The target was ribonuclease Z from Flavobacterium.

Target sequence: MKVEAHGHTNILKDTQGDLTAFIMKVSHEHKSFSDKNLVVDLSAHQSLTKKHLIEFTPLCRMHSKGKKSFVIVCENVNFTEMPKELVVVPTRQEALDLIEMDEIERDLGF

Starting binder: GKIEEIMIEAAGELIRRMFYRFFIFSGNMSFIREIKKKLENKSDEEKKEILNFLYEMLIKLFKHEKFVKFLKRNPKKAEKIKEFVEYLEKELQ

The predicted pose of the binder on its target:
């Protein structure tokens, strides 16, 4: 797992290809990430489906309790087919843009 | 009261989804087209109430320094927001 800090956001990249192990590791270490927005970068994976991404739901719920954004980067998945809790975008730049808007909305009380 | 709170929540959700579409699906799709589709089954009075709420929320965003800086870094998104403001002003005349 690679961790990159971008201001109020950590970008977590799965480098091993085992999503279950990746989710377990992030969940176990979550206290280390709870103070920042999270981007989960799955761009190295080519064949992910809705079923794979739904496994992130418990981690997403845990992170959202701290009122920080949780965004998944994954290409070739239909964003509109995800549960409302799971925000999936195709690129890191879109994830960072979305998080910036989330922070502005939180500042304004939306 | 409670009606105002329900309308704020509904319009807030609509704007949040539209901003997600603005940033995620920014290719050839227009904000104005998306809004017209979302409102096509609403009465003219309902459309004006929702559009006015959106306009007031945009005014609040433009007063926020971080939003203005975001638009300066993203001129294509700024142009889309300008088109949207022009649409709202026409509809609310």
């Amino acid at each position: 797992m690679k961790v990159e800090a971008h201001g109020h956001t950590n970008i977590l990249k799965d480098t091993q290809g085992d999503l279950t192990a990746f989710i377990m590791k992030v969940s176990h270490e979550h206290k280390s990430f709870s103070d920042k927005n999270l981007v989960v970068d799955l761009s190295a994976h080519q064949s992910l489906t809705k079923k794979h991404l739904i496994e992130f739901t418990p981690l997403c719920r845990m992170h959202s309790k701290g009122k920080k954004s949780f965004v998944i980067v994954c290409e070739n998945v239909n964003f509109t087919e995800m549960p409302k809790e799971l925000v999936v975008v195709p690129t890191r730049q879109e994830a960072l843009d979305l998080i910036e808007m989330d922070e502005i909305e939180r500042d304004l009380g939306f | 009261g409670k009606i105002e709170e329900i309308m704020i929540e509904a319009a807030g959700e609509l704007i949040r989804r539209m901003f997600y579409r603005f940033f995620i699906f920014s290719g050839n799709m227009s904000f104005i087209r998306e809004i017209k589709k979302k409102l096509e089954n609403k009465s003219d009075e309902e459309k004006k109430e929702i559009l006015n709420f959106l306009y007031e929320m945009l005014i609040k965003l433009f007063k926020h320094e971080k939003f203005v800086k975001f638009l300066k870094r993203n001129p294509k998104k700024a142009e889309k927001i300008k088109e949207f403001v022009e649409y709202l002003e026409k509809e609310l005349q």

All structures and binding outcomes described here came from computation, not from experimental measurement.

## Mutant 1: F67N

F67N, in the binder's fourth helix, was predicted to bind much more weakly than its parent, the starting design. F67 had packed against target M101, whereas the mutant could not be placed on the target with confidence. A small, polar asparagine was probably a poor substitute for an aromatic ring beside methionine. The edit was dropped.

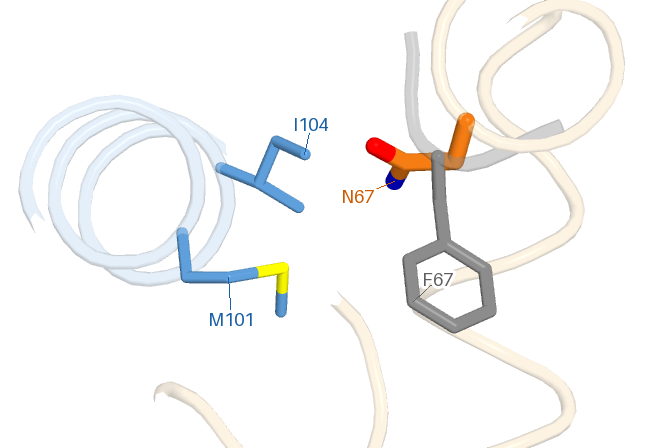
F67N laid onto the parent's pose near target M101 and I104, with the old side chain gray, the new one orange and target residues blue. Dashes in these pictures mark polar contacts in a single prediction; only those that persist from model to model count as bonds in the text.

## Mutant 2: F23A and F70Y

Combining F23A and F70Y gave a poorer predicted binder, and neither edit was kept. Binder F23, in the first helix, had made no consistent target contact, while F70, in the fourth, had rested on target D97 and M101. The mutant's binding position was uncertain. Removing one ring or adding a hydroxyl to the other could have been responsible.

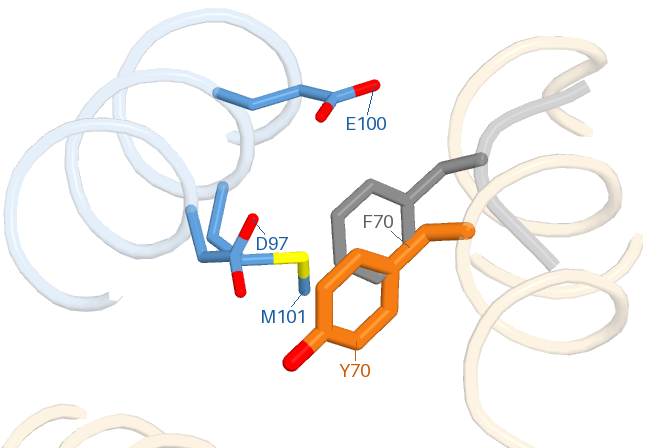
F70Y with target D97, E100 and M101.

## Mutant 3: K66Y and N74I

With K66Y and N74I, predicted binding was far weaker. In the parent, K66 of the fourth helix lay against target I104, and the loop residue N74 only grazed target D97. No reliable pose emerged for the mutant. Losing a flexible cation and adding a hydrophobic group may both have been unfavorable beside this acidic target helix. The parent was retained.

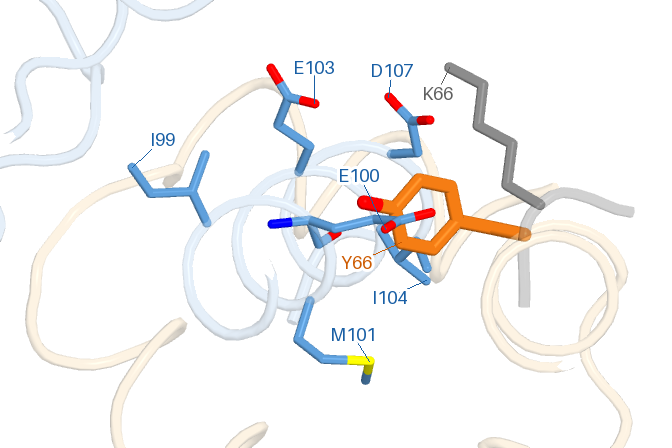
K66Y laid onto the parent's pose, with target residues including E100, E103 and I104.

## Mutant 4: K60P and R73K

The pair K60P and R73K was expected to reduce affinity and was discarded. Binder K60, in the third helix, had brushed target L108, and R73, in the fourth, had formed a salt bridge with target E100. The mutant had no dependable pose. Proline tends to disrupt helices, and lysine keeps arginine's charge with less reach, so either edit might have contributed.

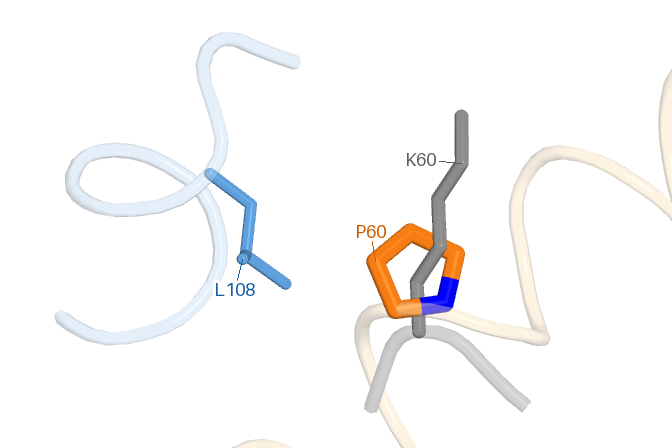
K60P beside target L108.

## Mutant 5: I24N

I24N, in the binder's first helix, was predicted to impair binding. The isoleucine had made only glancing contact with target E94, yet its replacement left the complex without a convincing arrangement. That contact alone hardly explained the loss, although asparagine is both less hydrophobic and less suited to a helix. The starting design remained the parent.

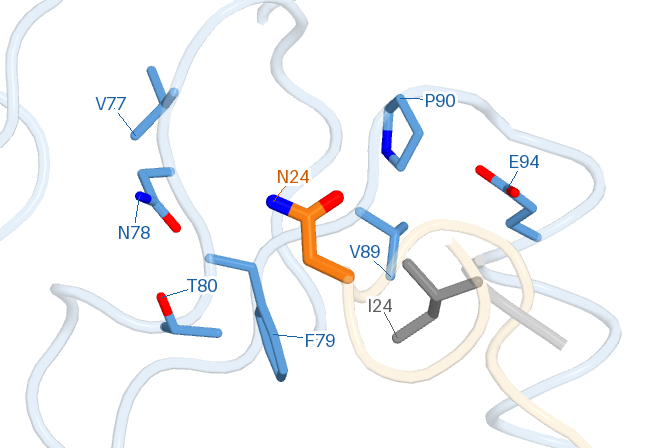
I24N laid onto the parent's pose, with target residues including F79, V89, P90 and E94.

## Mutant 6: R21Y and K66R

The mutant carrying R21Y and K66R was predicted to bind more tightly and became the parent. In the binder's first helix, R21 had lacked a steady partner, and Y21 just reached target T80. R66 preserved the lysine's packing on target I104 and added a salt bridge to E103, plausibly through its longer reach.

The binder also shifted. Its Y20 and I24 now packed on target F79 and P90, respectively, and its H64 hydrogen-bonded to D107, while its R16 lost a salt bridge to E105. The gain could not be assigned to either edit alone.

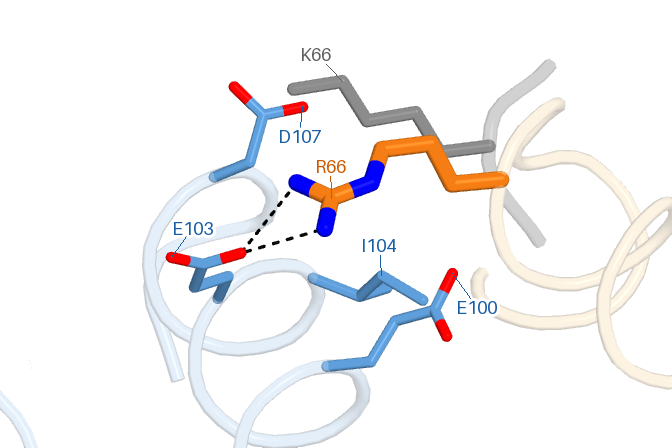
K66R with target E100, E103, I104 and D107.

## Mutant 7: L61F

L61F, in the binder's third helix, was expected to enhance affinity and was carried forward. Leucine had contacted target L108 and F110. Phenylalanine kept these partners and extended to I104 and E105, suggesting that the larger ring filled the space along the target helix more completely. Elsewhere, binder Y20 gained packing on target V87 and binder F25 on T80, although binder K38 came close to the like-charged target K84.

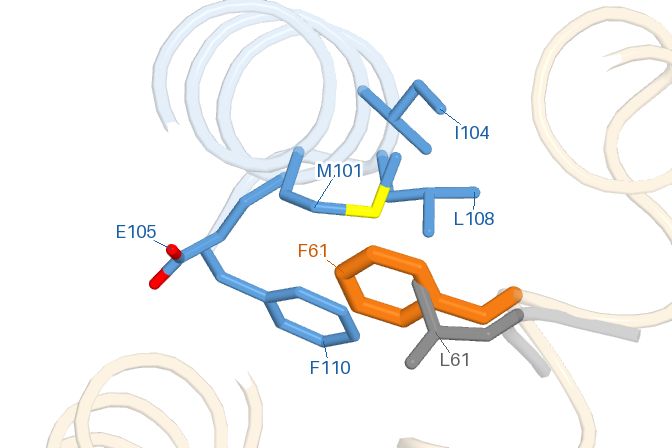
L61F among target M101, I104, E105, L108 and F110.

## Mutant 8: M57L

M57L left predicted binding essentially unchanged. At this position in the binder's third helix, leucine packed on target F110 as methionine had, so either nonpolar side chain appeared adequate. Binder K38 no longer lay near target K84, with no evident net benefit. The parent kept its methionine.

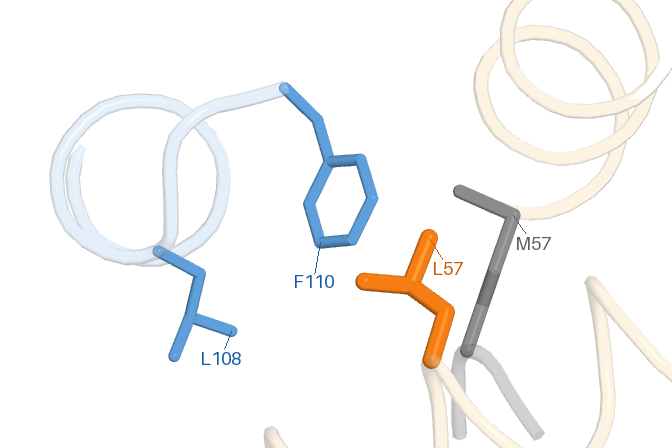
M57L with target L108 and F110.

## Mutant 9: R73N and K77D

Together, R73N and K77D made a much poorer predicted binder. In the parent, R73 of the fourth helix and K77 of the fifth had formed salt bridges with target E100 and D97, respectively. The mutant could not be positioned reliably. Neutralizing one charge and reversing the other probably replaced attraction with repulsion, though their separate costs were unknown. Both edits were rejected.

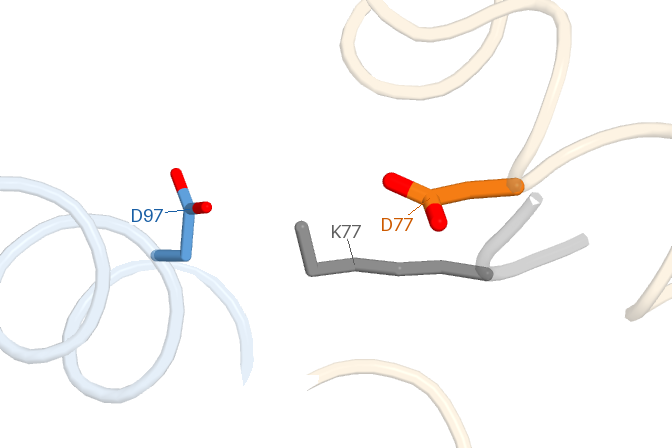
K77D beside target D97.

## Mutant 10: F23G and F70T

F23G with F70T was predicted to impair binding severely, and the parent stood. Binder F23 by now packed on target D97, L98 and M101, whereas glycine only skimmed E94. T70 still met target D97 and M101, but with a much smaller side chain than phenylalanine.

Binder F19 picked up contacts with target D97 and L98, and binder R73 switched its salt bridge from E100 to D97. Binder K77 lost its bridge to D97, and I24 its packing on E94. This rearrangement apparently could not compensate for the missing rings, and glycine may also have loosened the first helix.

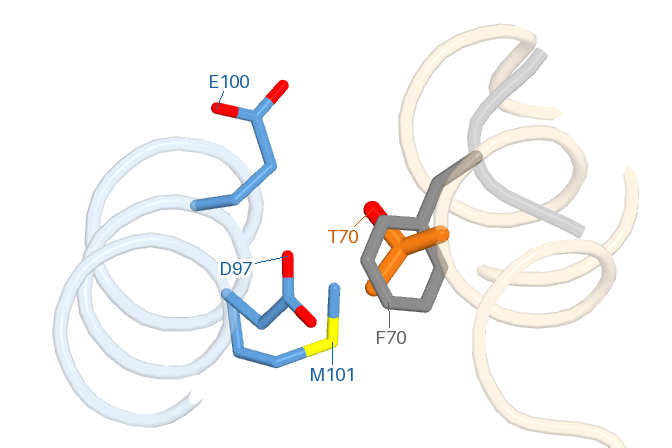
F70T with target D97, E100 and M101.

## Mutant 11: R17K

Predicted affinity was about the same after R17K, which was not adopted. This arginine in the binder's first helix had scarcely touched target K84, and lysine found no lasting partner. Binder Y20 lost its packing on target V87, while binder K38 no longer approached K84. The exchange seemed to be tolerated because it preserved charge at a peripheral site.

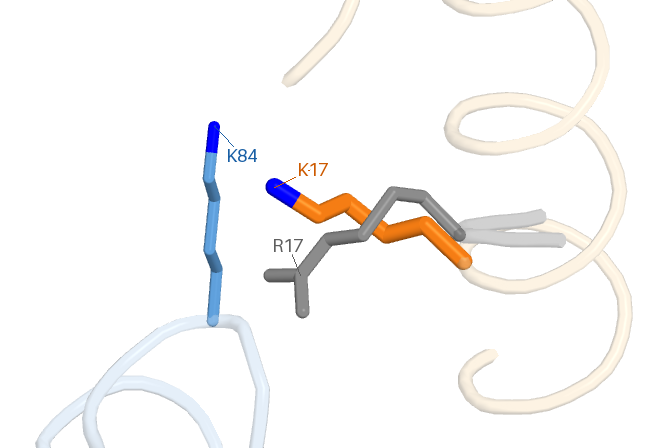
R17K near target K84.

## Mutant 12: F61I

The F61I mutant was predicted to bind more weakly, so phenylalanine stayed. Isoleucine retained the contacts with target L108 and F110 but did not reach I104 or E105, and neighboring binder K60 lost its packing on L108. Like the original leucine, it was hydrophobic but apparently too small to cover the whole patch.

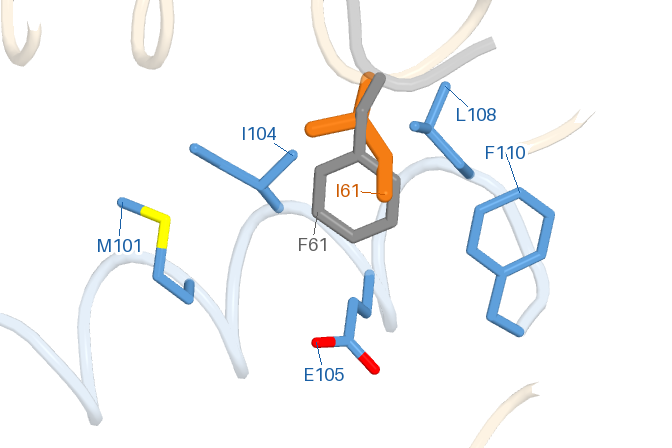
F61I among target M101, I104, E105, L108 and F110.

## Mutant 13: G12H

G12H, in the binder's first helix, made no appreciable difference to predicted binding. Glycine had made minimal contact with target E105, whereas histidine hydrogen-bonded to it and packed against both E105 and F110. The cost of taking a polar ring out of water may have offset these new interactions. The edit was left behind.

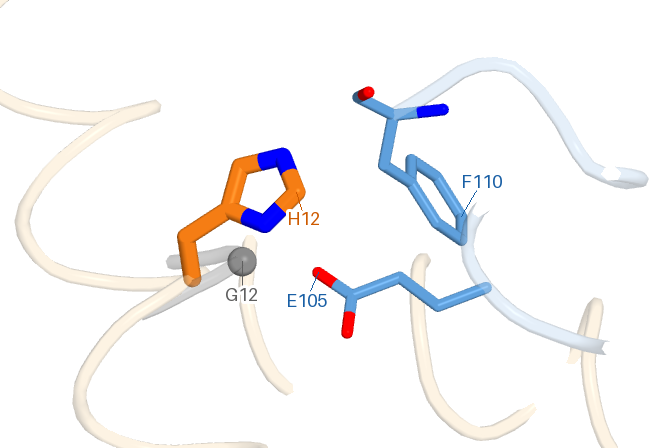
G12H with target E105 and F110.

## Mutant 14: F19A

Predicted binding was much weaker with F19A, and the parent was kept. Alanine in the binder's first helix still touched target M101, as phenylalanine had. Binder I15 gained packing on target F110 and binder F61 on M101, while binder K60 lost contact with F110. These changes did not readily explain so large a loss. Removing the ring probably left a cavity at the interface or weakened the binder's own core.

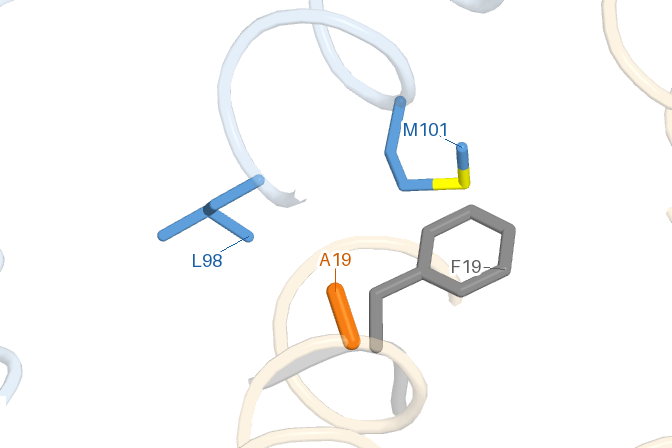
F19A with target L98 and M101.

## Mutant 15: F23Y and F70H

F23Y and F70H together were expected to reduce affinity and were not retained. Y23 held none of phenylalanine's contacts with target D97, L98 and M101, although H70 still packed on D97 and M101. Binder I24 lost its contact with target P90, binder F67 no longer packed on I104, and binder K38 was no longer near K84. More polar rings seemed to suit this surface less well, but the pairing concealed which edit mattered more.

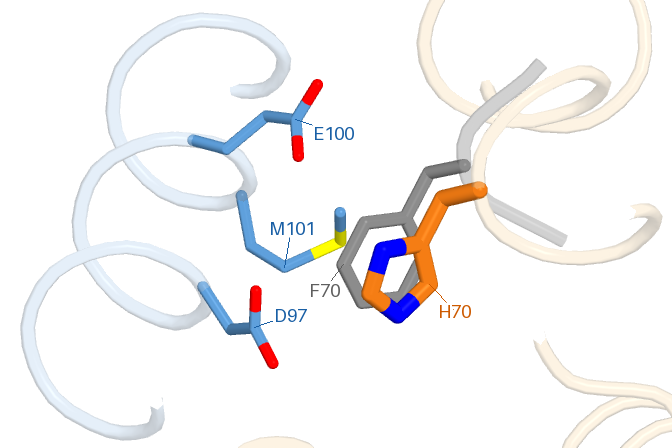
F70H with target D97, E100 and M101.

## Mutant 16: G12L

G12L was predicted to improve binding and was kept. Where glycine had only grazed target E105, leucine packed on E105 and F110, and binder Y20 gained contact with target L98. Histidine had reached the same partners as leucine without a predicted gain, so the benefit probably lay in nonpolar packing rather than bulk alone. Leucine's strong helix preference may also have helped.

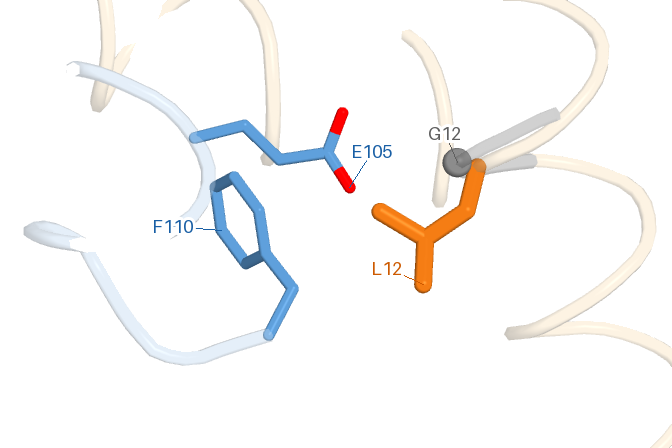
G12L with target E105 and F110.

## What the predictions favored

The best design was mutant 16, which carried G12L, R21Y, L61F and K66R. It was predicted to bind much more tightly than the starting design, with a confidently modelled interface.

Final binder: GKIEEIMIEAALELIRRMFYYFFIFSGNMSFIREIKKKLENKSDEEKKEILNFLYEMLIKFFKHERFVKFLKRNPKKAEKIKEFVEYLEKELQ

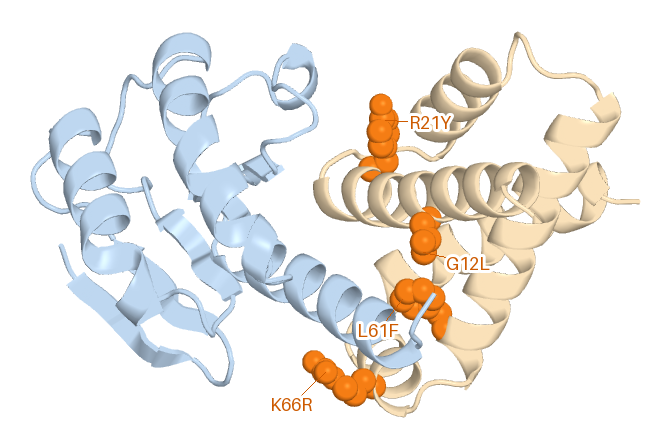
The final complex, with the target pale blue, the binder pale orange and side chains that differ from the start as orange spheres.

Above all, the predictions favored nonpolar cover along the target helix bearing L98, M101, I104 and L108, continuing to F110. Binder F19, F23, F67 and F70 surrounded target M101, with single edits supporting phenylalanine at 19 and 67, and only paired edits supporting it at 23 and 70. Toward target F110, binder position 61 favored phenylalanine over leucine or isoleucine, position 12 favored leucine, and position 57 accepted methionine or leucine. Binder Y20, I24 and F25 covered an adjoining patch that included target F79, V87, V89 and P90, with Y20 also hydrogen-bonding to the backbone of V88.

Around this core, the models favored long, positive side chains facing the target's acids. Binder R16 paired with target E105, R66 with E100 and E103, R73 with E100, and K77 with D97, while binder H64 hydrogen-bonded to D107. The individual worth of these polar contacts was not isolated.

The predictions argued against shrinking the central aromatic residues, making the hydrophobic positions polar, and removing or reversing positive charge beside the acidic helix. Proline or glycine within the contacting helices also looked risky, though both were introduced only alongside other edits.